User: The target is a HigA family addiction module antitoxin from Thalassobaculum sp., possibly a single domain of it.

Target sequence: MVVTLSSSVEVPTDRNRHPGEVLADELAALGMSVAALARASGIPSTYLAEIVASRRPVTPEIALRLADSVGPSARFWLSLQASHDRAAHHHAIRPRDRRAG

Starting nanobody, numbered sequentially along the chain: EVQLVESGGGLVQAGGSLRLSCAASGSTIEDSLVRWYRQAPGKQRELVASITTSGRAIYVDSVKGRFTISRDNAENTLYLQMNSLKPEDTAVYYCWDRGSGDYFAYYWGQGTQVTVSS

The predicted pose of the binder on its target:
Amino acid sequence: MVVTLSSSVEVPTDRNRHPGEVLADELAALGMSVAALARASGIPSTYLAEIVASRRPVTPEIALRLADSVGPSARFWLSLQASHDRAAHHHAIRPRDRRAG
Amino acid sequence: EVQLVESGGGLVQAGGSLRLSCAASGSTIEDSLVRWYRQAPGKQRELVASITTSGRAIYVDSVKGRFTISRDNAENTLYLQMNSLKPEDTAVYYCWDRGSGDYFAYYWGQGTQVTVSS
């Protein structure tokens, strides 16, 4: 029996969530603490905690370090950050009509 | 379209070994984050092992030292070598792939049953 599950942009949490929320989910799945990730990535623990709490964006350097320590790729993290920023902008606009941009 | 087809599952005695394979098409394993998950009866699907594009492998504690994730880029195939199997390893094992194309898409295989008898 072959049951293939394919999903294209069908994971809404990845599209609308801050990268820090996705990182927190990845750490939980890996059984890894923020402190352990700090050691593996070279990112200061307090810096990572701010990312996980959605108070700090993922920058290019952070994305490269995440890719090397836990994956996915740096391109994944940066695209997720950009998508989150667009979704946050879109949410802020939804209570009012948006005209041509 | 991405397809992931697992194989290599079966019935094995405790202490035995199995090697699971996941053949990918429509996706390039070398450029992807690829993982093995498992789901035991009545439990949520859980991560078993992950391997990054750089080749860094991460394992959950319950399988460390017993399981090895690897890939063969020429055959576009992900592997899970499972040694010293225990009855608690009994589960359906799933291949998972993300990052090779659409960054927001991820893909599951159909799963392959592993049953470890005491």

All structures and binding effects here are computed predictions, and none is an experimental measurement.

Does S54R, in the binder's CDR2, strengthen binding?

Expert: No, predicted binding stays about the same. S54 only grazes the target's D68, and arginine grazes A67 and D68 without forming a salt bridge. Nearby, the binder's T52 gains contact with the target's G71, while its I58 loses the target's V70. The starting sequence remains the working design.

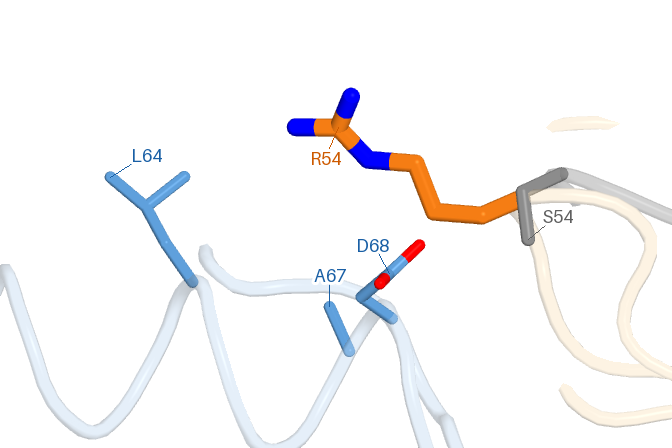
S54R near target L64, A67 and D68, with the old side chain gray, the new one orange and target residues blue. In every panel, a dashed line is a polar contact in that particular model; some don't hold up in repeat predictions, and the text doesn't count them.

User: Could Y103I, in CDR3, boost affinity?

Expert: Yes, it is predicted to boost binding. Tyrosine hydrogen-bonds to the target's R75 and rests against R75 and S79. Isoleucine gives up that bond but keeps touching R75 and reaches the target's F76, so a compact nonpolar group may suit this helix surface better. Far from the substitution, the binder's Q110 also meets the target's L5. Y103I joins the working design.

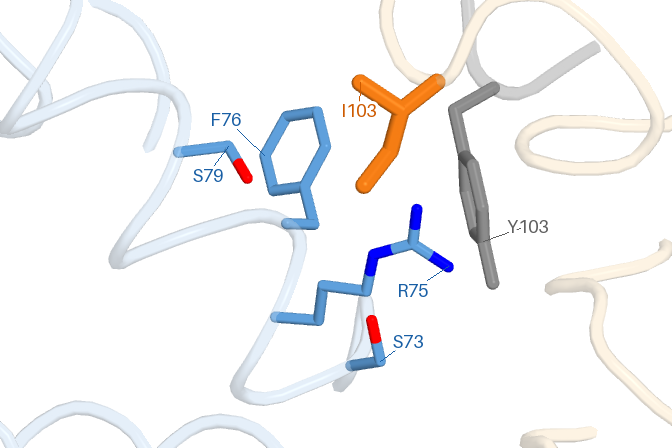
Y103I beside target S73, R75, F76 and S79.

User: Is T53F bad news for binding?

Expert: Yes, predicted binding is weaker. This CDR2 threonine has no steady target contact, and the phenylalanine variant cannot be placed reliably on the target. The contacts don't explain the loss, and T53 stays.

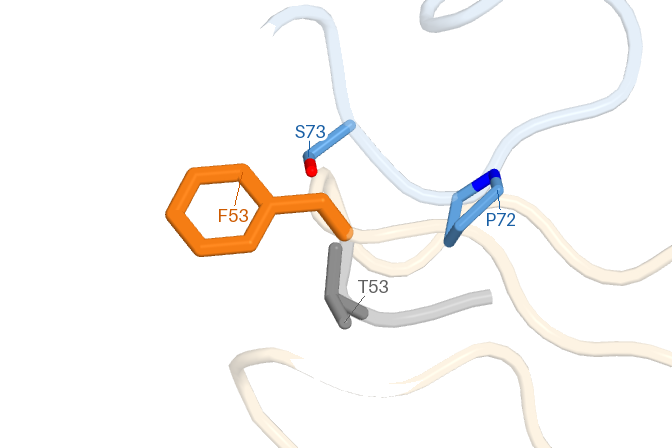
T53F near target P72 and S73.

User: Does D102W, in CDR3, strengthen binding?

Expert: No, modelled binding gets much weaker, with no dependable bound arrangement. D102 forms a salt bridge with the target's R15. Tryptophan removes the charge and adds a large ring, and either could be responsible. The working design keeps D102.

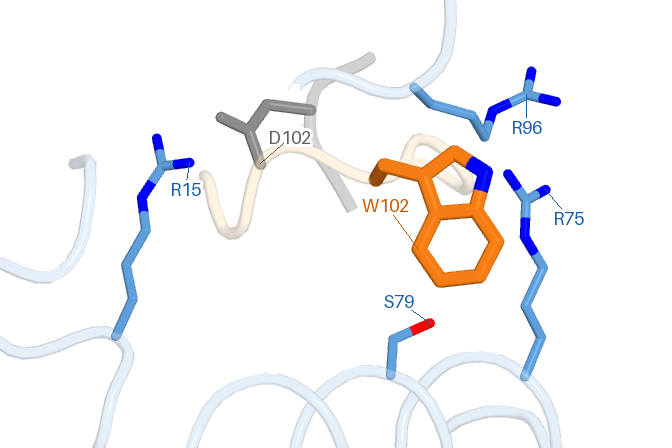
D102W laid onto the earlier design's pose, with target R15, R75, S79 and R96.

User: Could S54Y, D102G and F104R together boost affinity?

Expert: No, they are expected to reduce binding, and the set is dropped. S54 has little contact to lose, but D102 pairs with the target's R15, and F104 lies against its R15, S79 and L80. Removing an acid and adding a base beside R15 plausibly hurts, though the new pose is uncertain and no substitution can be singled out.

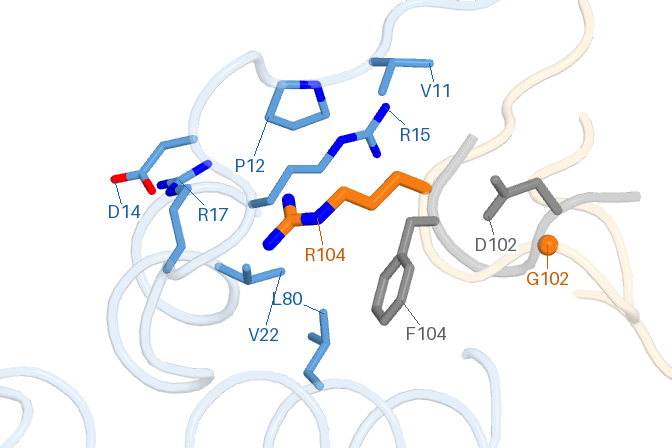
F104R and D102G with target V11, P12, D14, R15, R17, V22 and L80.

User: Is F104I alone bad news?

Expert: Yes, predicted binding falls and the placement becomes unreliable. Isoleucine is still hydrophobic, so the patch formed by the target's R15, S79 and L80 seems to need the reach or flat face of the ring. F104 stays.

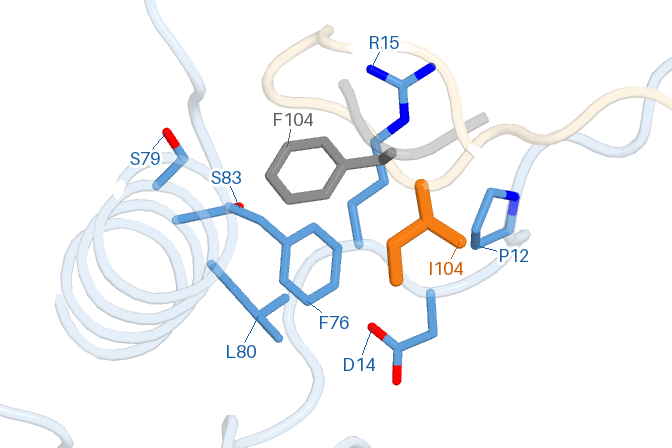
F104I laid onto the earlier design's pose, with target P12, D14, R15, F76, S79, L80 and S83.

User: Do R98H, I103P and A105T, all in CDR3, strengthen binding?

Expert: No, computed binding gets weaker, and none is kept. R98 forms a salt bridge with the target's E26 and leans on its F76. I103 touches the target's R75 and F76, and A105 skims its V9 to P12 strand. Without a trustworthy pose for the variant, the blame cannot be divided.

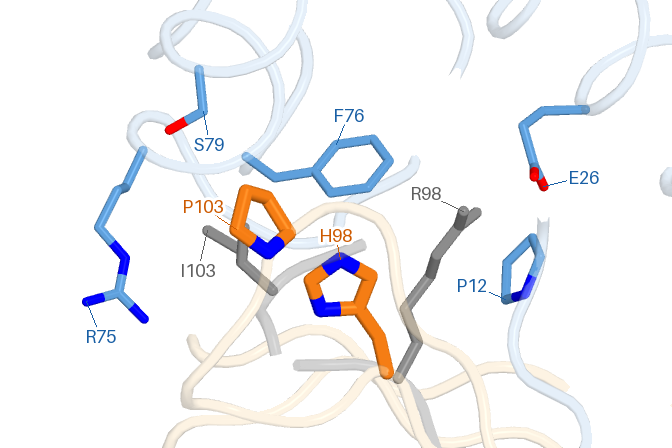
R98H and I103P with target P12, E26, R75, F76 and S79.

User: Could R56L, D102I and Y106F boost affinity?

Expert: No, they likely reduce binding sharply, and the model finds no settled pose. Each removes a polar group in use: R56 hydrogen-bonds to the backbone of the target's S69, D102 pairs with its R15, and Y106 hydrogen-bonds to its E10 while lying against E10 and P12. Those losses may add up. The working design is unchanged.

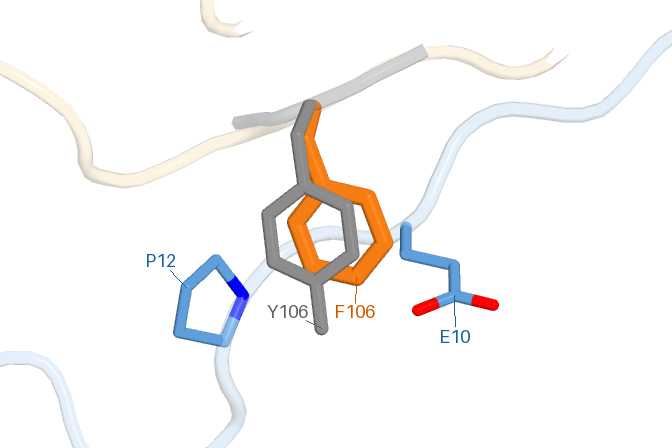
Y106F laid onto the earlier design's pose, with target E10 and P12.

User: Are L33I, R56A and I58L bad news?

Expert: Yes, very bad news in the predictions, so they are discarded. L33, in CDR1, sits against the target's P72, while in CDR2, R56 holds the target's S69 and I58 meets its L30. Swapping leucine and isoleucine moves a branch point, which can spoil a close fit, but the variant's placement is too uncertain to identify a cause.

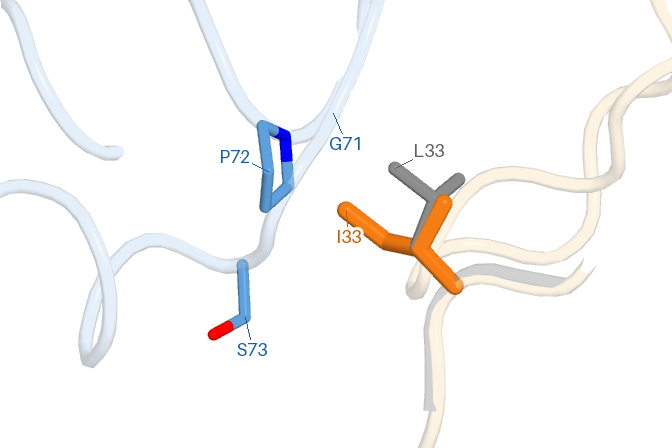
L33I laid onto the earlier design's pose, with target G71, P72 and S73.

User: Does R56S alone strengthen binding?

Expert: No, predicted binding stays about the same. Serine gives up arginine's contacts with the target's S69 and hydrogen-bonds to the backbone of neighboring D68. A long, charged side chain therefore seems unnecessary here, but with no gain, R56 stays.

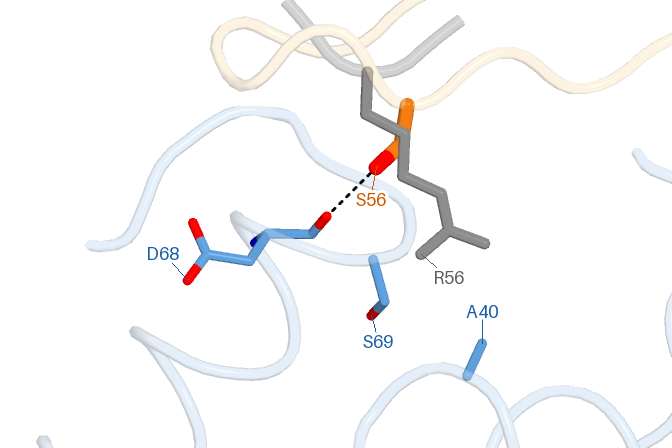
R56S near target A40, D68 and S69.

User: Could R98M boost affinity?

Expert: No, it is predicted to reduce binding and leaves the pose in doubt. Methionine could in principle cover the target's F76, but it cannot replace arginine's salt bridge to the target's E26, which may matter in this arrangement. It is not kept.

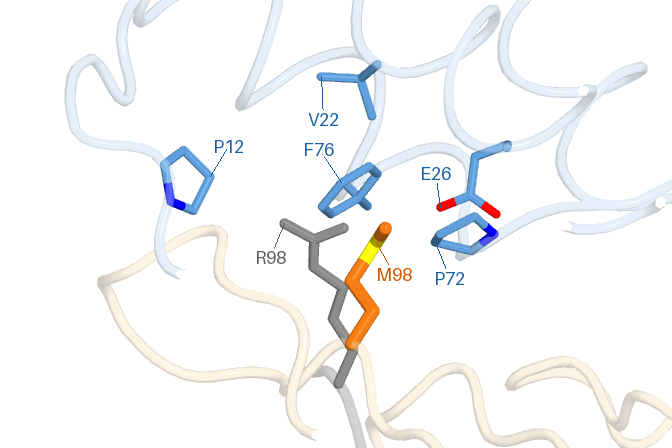
R98M with target P12, V22, E26, P72 and F76.

User: Is L33R bad news?

Expert: Yes, modelled binding drops steeply, with no convincing pose. Leucine rests on the target's P72, a nonpolar surface that probably accommodates a long, charged side chain poorly. L33 stays.

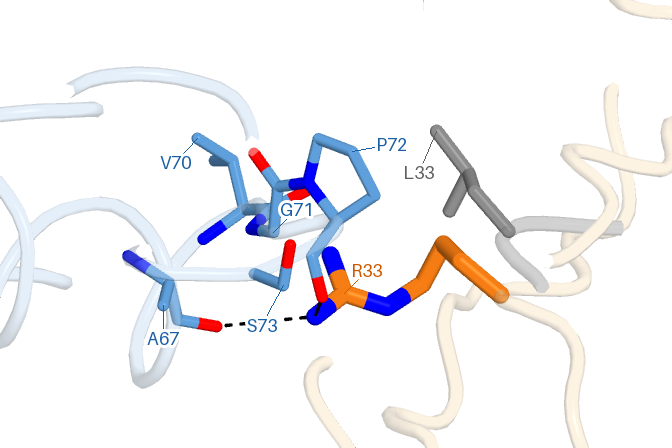
L33R with target A67, V70, G71, P72 and S73.

User: Does S54A strengthen binding?

Expert: No, computed binding is about level. Alanine brushes the target's D68 just as serine does, suggesting that the hydroxyl contributes little. The working design is unchanged.

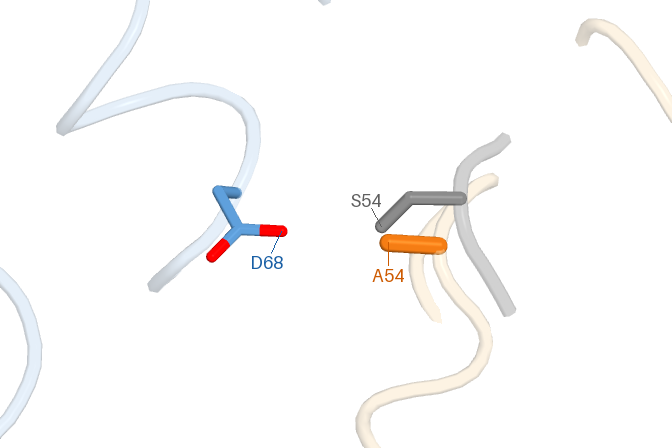
S54A beside target D68.

User: Could T52Y, D102Q and Y107V boost affinity?

Expert: No, they are expected to reduce binding greatly, and all are rejected. T52, in CDR2, lightly touches the target's A67, V70 and G71, where tyrosine may not fit. D102Q removes the charge facing the target's R15, and Y107V removes a CDR3 ring lying on its V9. No reliable pose emerges to separate these effects.

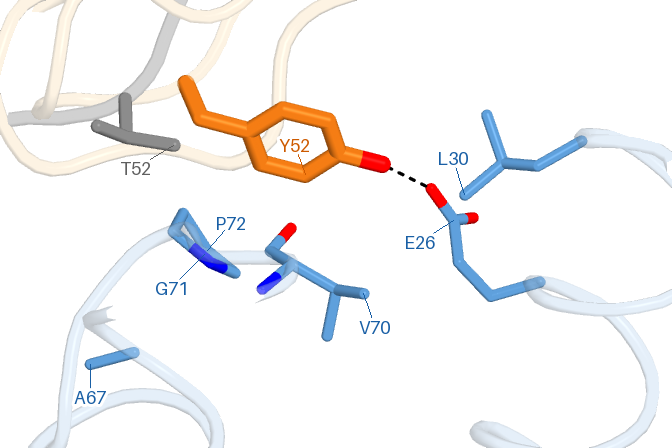
T52Y with target E26, L30, A67, V70, G71 and P72.

User: Is T52G bad news?

Expert: Yes, predicted binding weakens and the placement is unclear. Threonine's contacts with the target's A67, V70 and G71 are light, so they hardly explain this. Glycine may loosen CDR2. T52 stays.

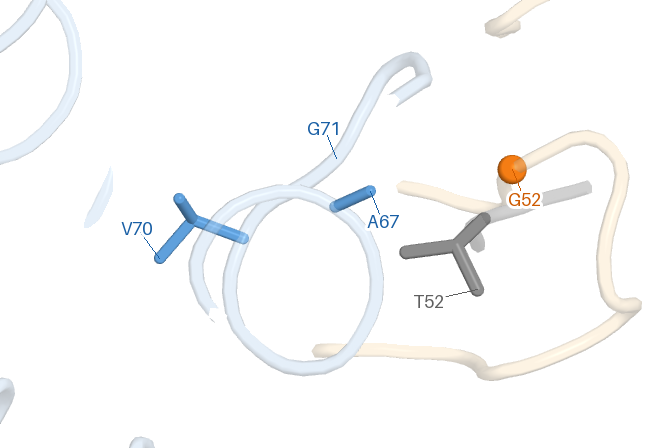
T52G with target A67, V70 and G71.

User: Do S54R, I58G and R98H together strengthen binding?

Expert: Yes, predicted binding is far stronger, and the binder shifts on the target. R54 now forms a salt bridge with the target's D68 and a hydrogen bond to its backbone. Where I58 presses on the target's L30, glycine only skims A29 and L30. H98 gives up the salt bridge to the target's E26 and sits against its V22 and F76.

Elsewhere, the binder's L33 gains the target's E26 and F76, and its R35 gains A29, while its L47, R56 and I103 release the target's L30, S69 and R75, respectively. Removing bulk at 58 may permit the shift, but no substitution can take the credit, and S54R alone is neutral in the starting design. All three enter the working design.

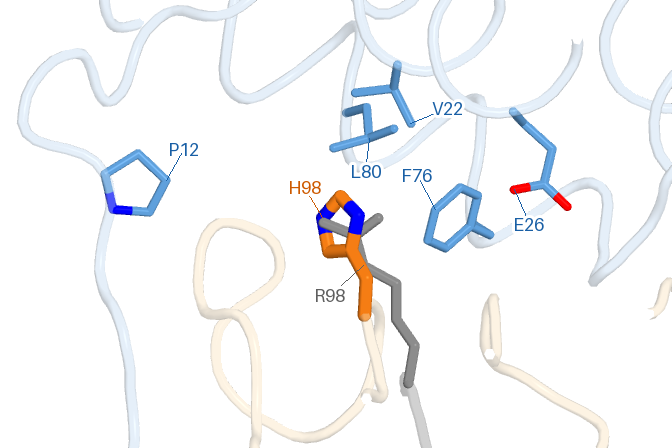
R98H with target P12, V22, E26, F76 and L80.

User: Could R35G, in CDR1, boost affinity?

Expert: No, it likely reduces binding severely, and the modelled pose becomes unreliable. R35 forms a salt bridge with the target's E26 and lies against its A29. Glycine offers neither interaction, and with R98 gone, E26 probably depends on this arginine for a charged partner. R35 stays.

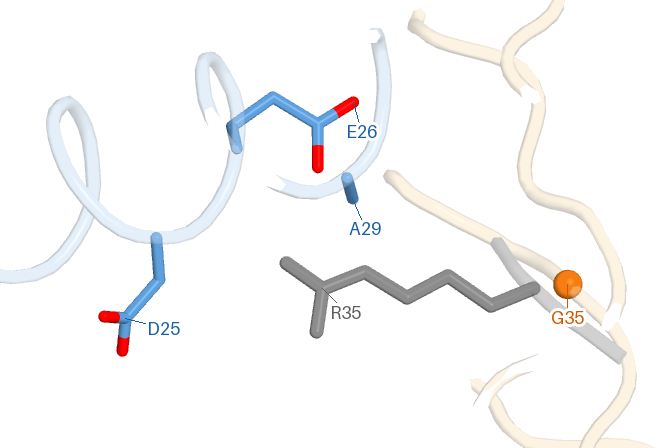
R35G laid onto the earlier design's pose, with target D25, E26 and A29.

User: Is I103P bad news?

Expert: No, the prediction is good news. Proline touches the target's F76 and S79 as isoleucine does, so the difference seems to lie in the loop. The binder's F104 gains backbone hydrogen bonds with the target's T13, perhaps because proline constrains CDR3 into a suitable shape.

There are costs: H98 loses the target's V22, Y106 loses a backbone bond to its E10, and D102 leaves its R15 and approaches the like-charged E10. Still, I103P is carried forward, despite belonging to an unsuccessful combination in the earlier pose.

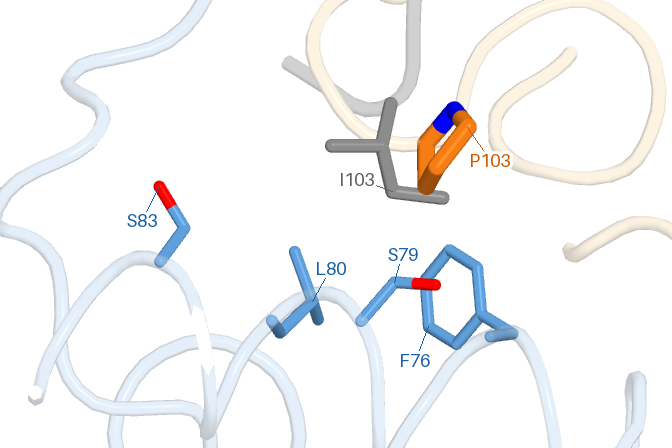
I103P with target F76, S79, L80 and S83.

User: Does H98L strengthen binding?

Expert: No, predicted binding gets weaker. Leucine keeps histidine's contact with the target's F76 and adds its V22. However, the binder's P103 loses F76, and its F104 loses both the target's R15 and a backbone bond with T13. The local gain appears to unsettle the rest of CDR3, so H98 stays.

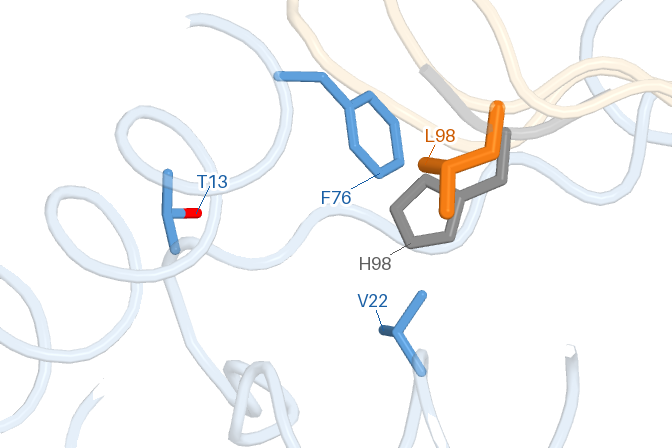
H98L with target T13, V22 and F76.

User: Which design is best overall, and what does this target want from a binder?

Expert: The best carries S54R, I58G, R98H and Y103P. It is predicted to bind far better than the start, with a confidently modelled interface.

Final sequence: EVQLVESGGGLVQAGGSLRLSCAASGSTIEDSLVRWYRQAPGKQRELVASITTRGRAGYVDSVKGRFTISRDNAENTLYLQMNSLKPEDTAVYYCWDHGSGDPFAYYWGQGTQVTVSS

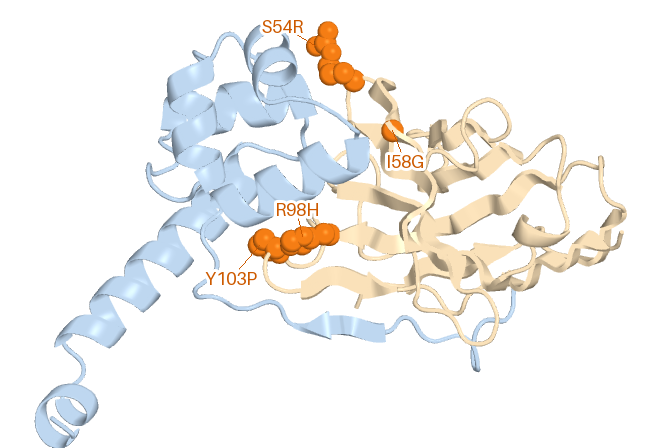
The final complex, with the target pale blue, the binder pale orange and side chains that differ from the start as orange spheres.

The predictions favor arginine at binder position 35 against the target's E26, and leucine at 33 against its E26, P72 and F76. In CDR2, they favor threonine at 52 beside the target's L30 and V70. Arginine at 54, paired with the target's D68, and glycine at 58 are supported only in combination with histidine at 98. Position 56 tolerates serine in the earlier pose.

In CDR3, the predictions favor histidine at 98 and proline at 103 against the target's F76, and an aromatic ring at 104 across its R15, S79, L80 and S83. The binder's F104, Y106 and W108 also make backbone hydrogen bonds along the target's V9 to T13 stretch, so loop shape appears to matter alongside side-chain chemistry.

They disfavor glycine at 35 or 52, arginine at 33, phenylalanine at 53, isoleucine at 104, and methionine or leucine at 98. Every variant replacing D102 fares worse too, although all of them precede the loss of its salt bridge, leaving the best residue there an open question.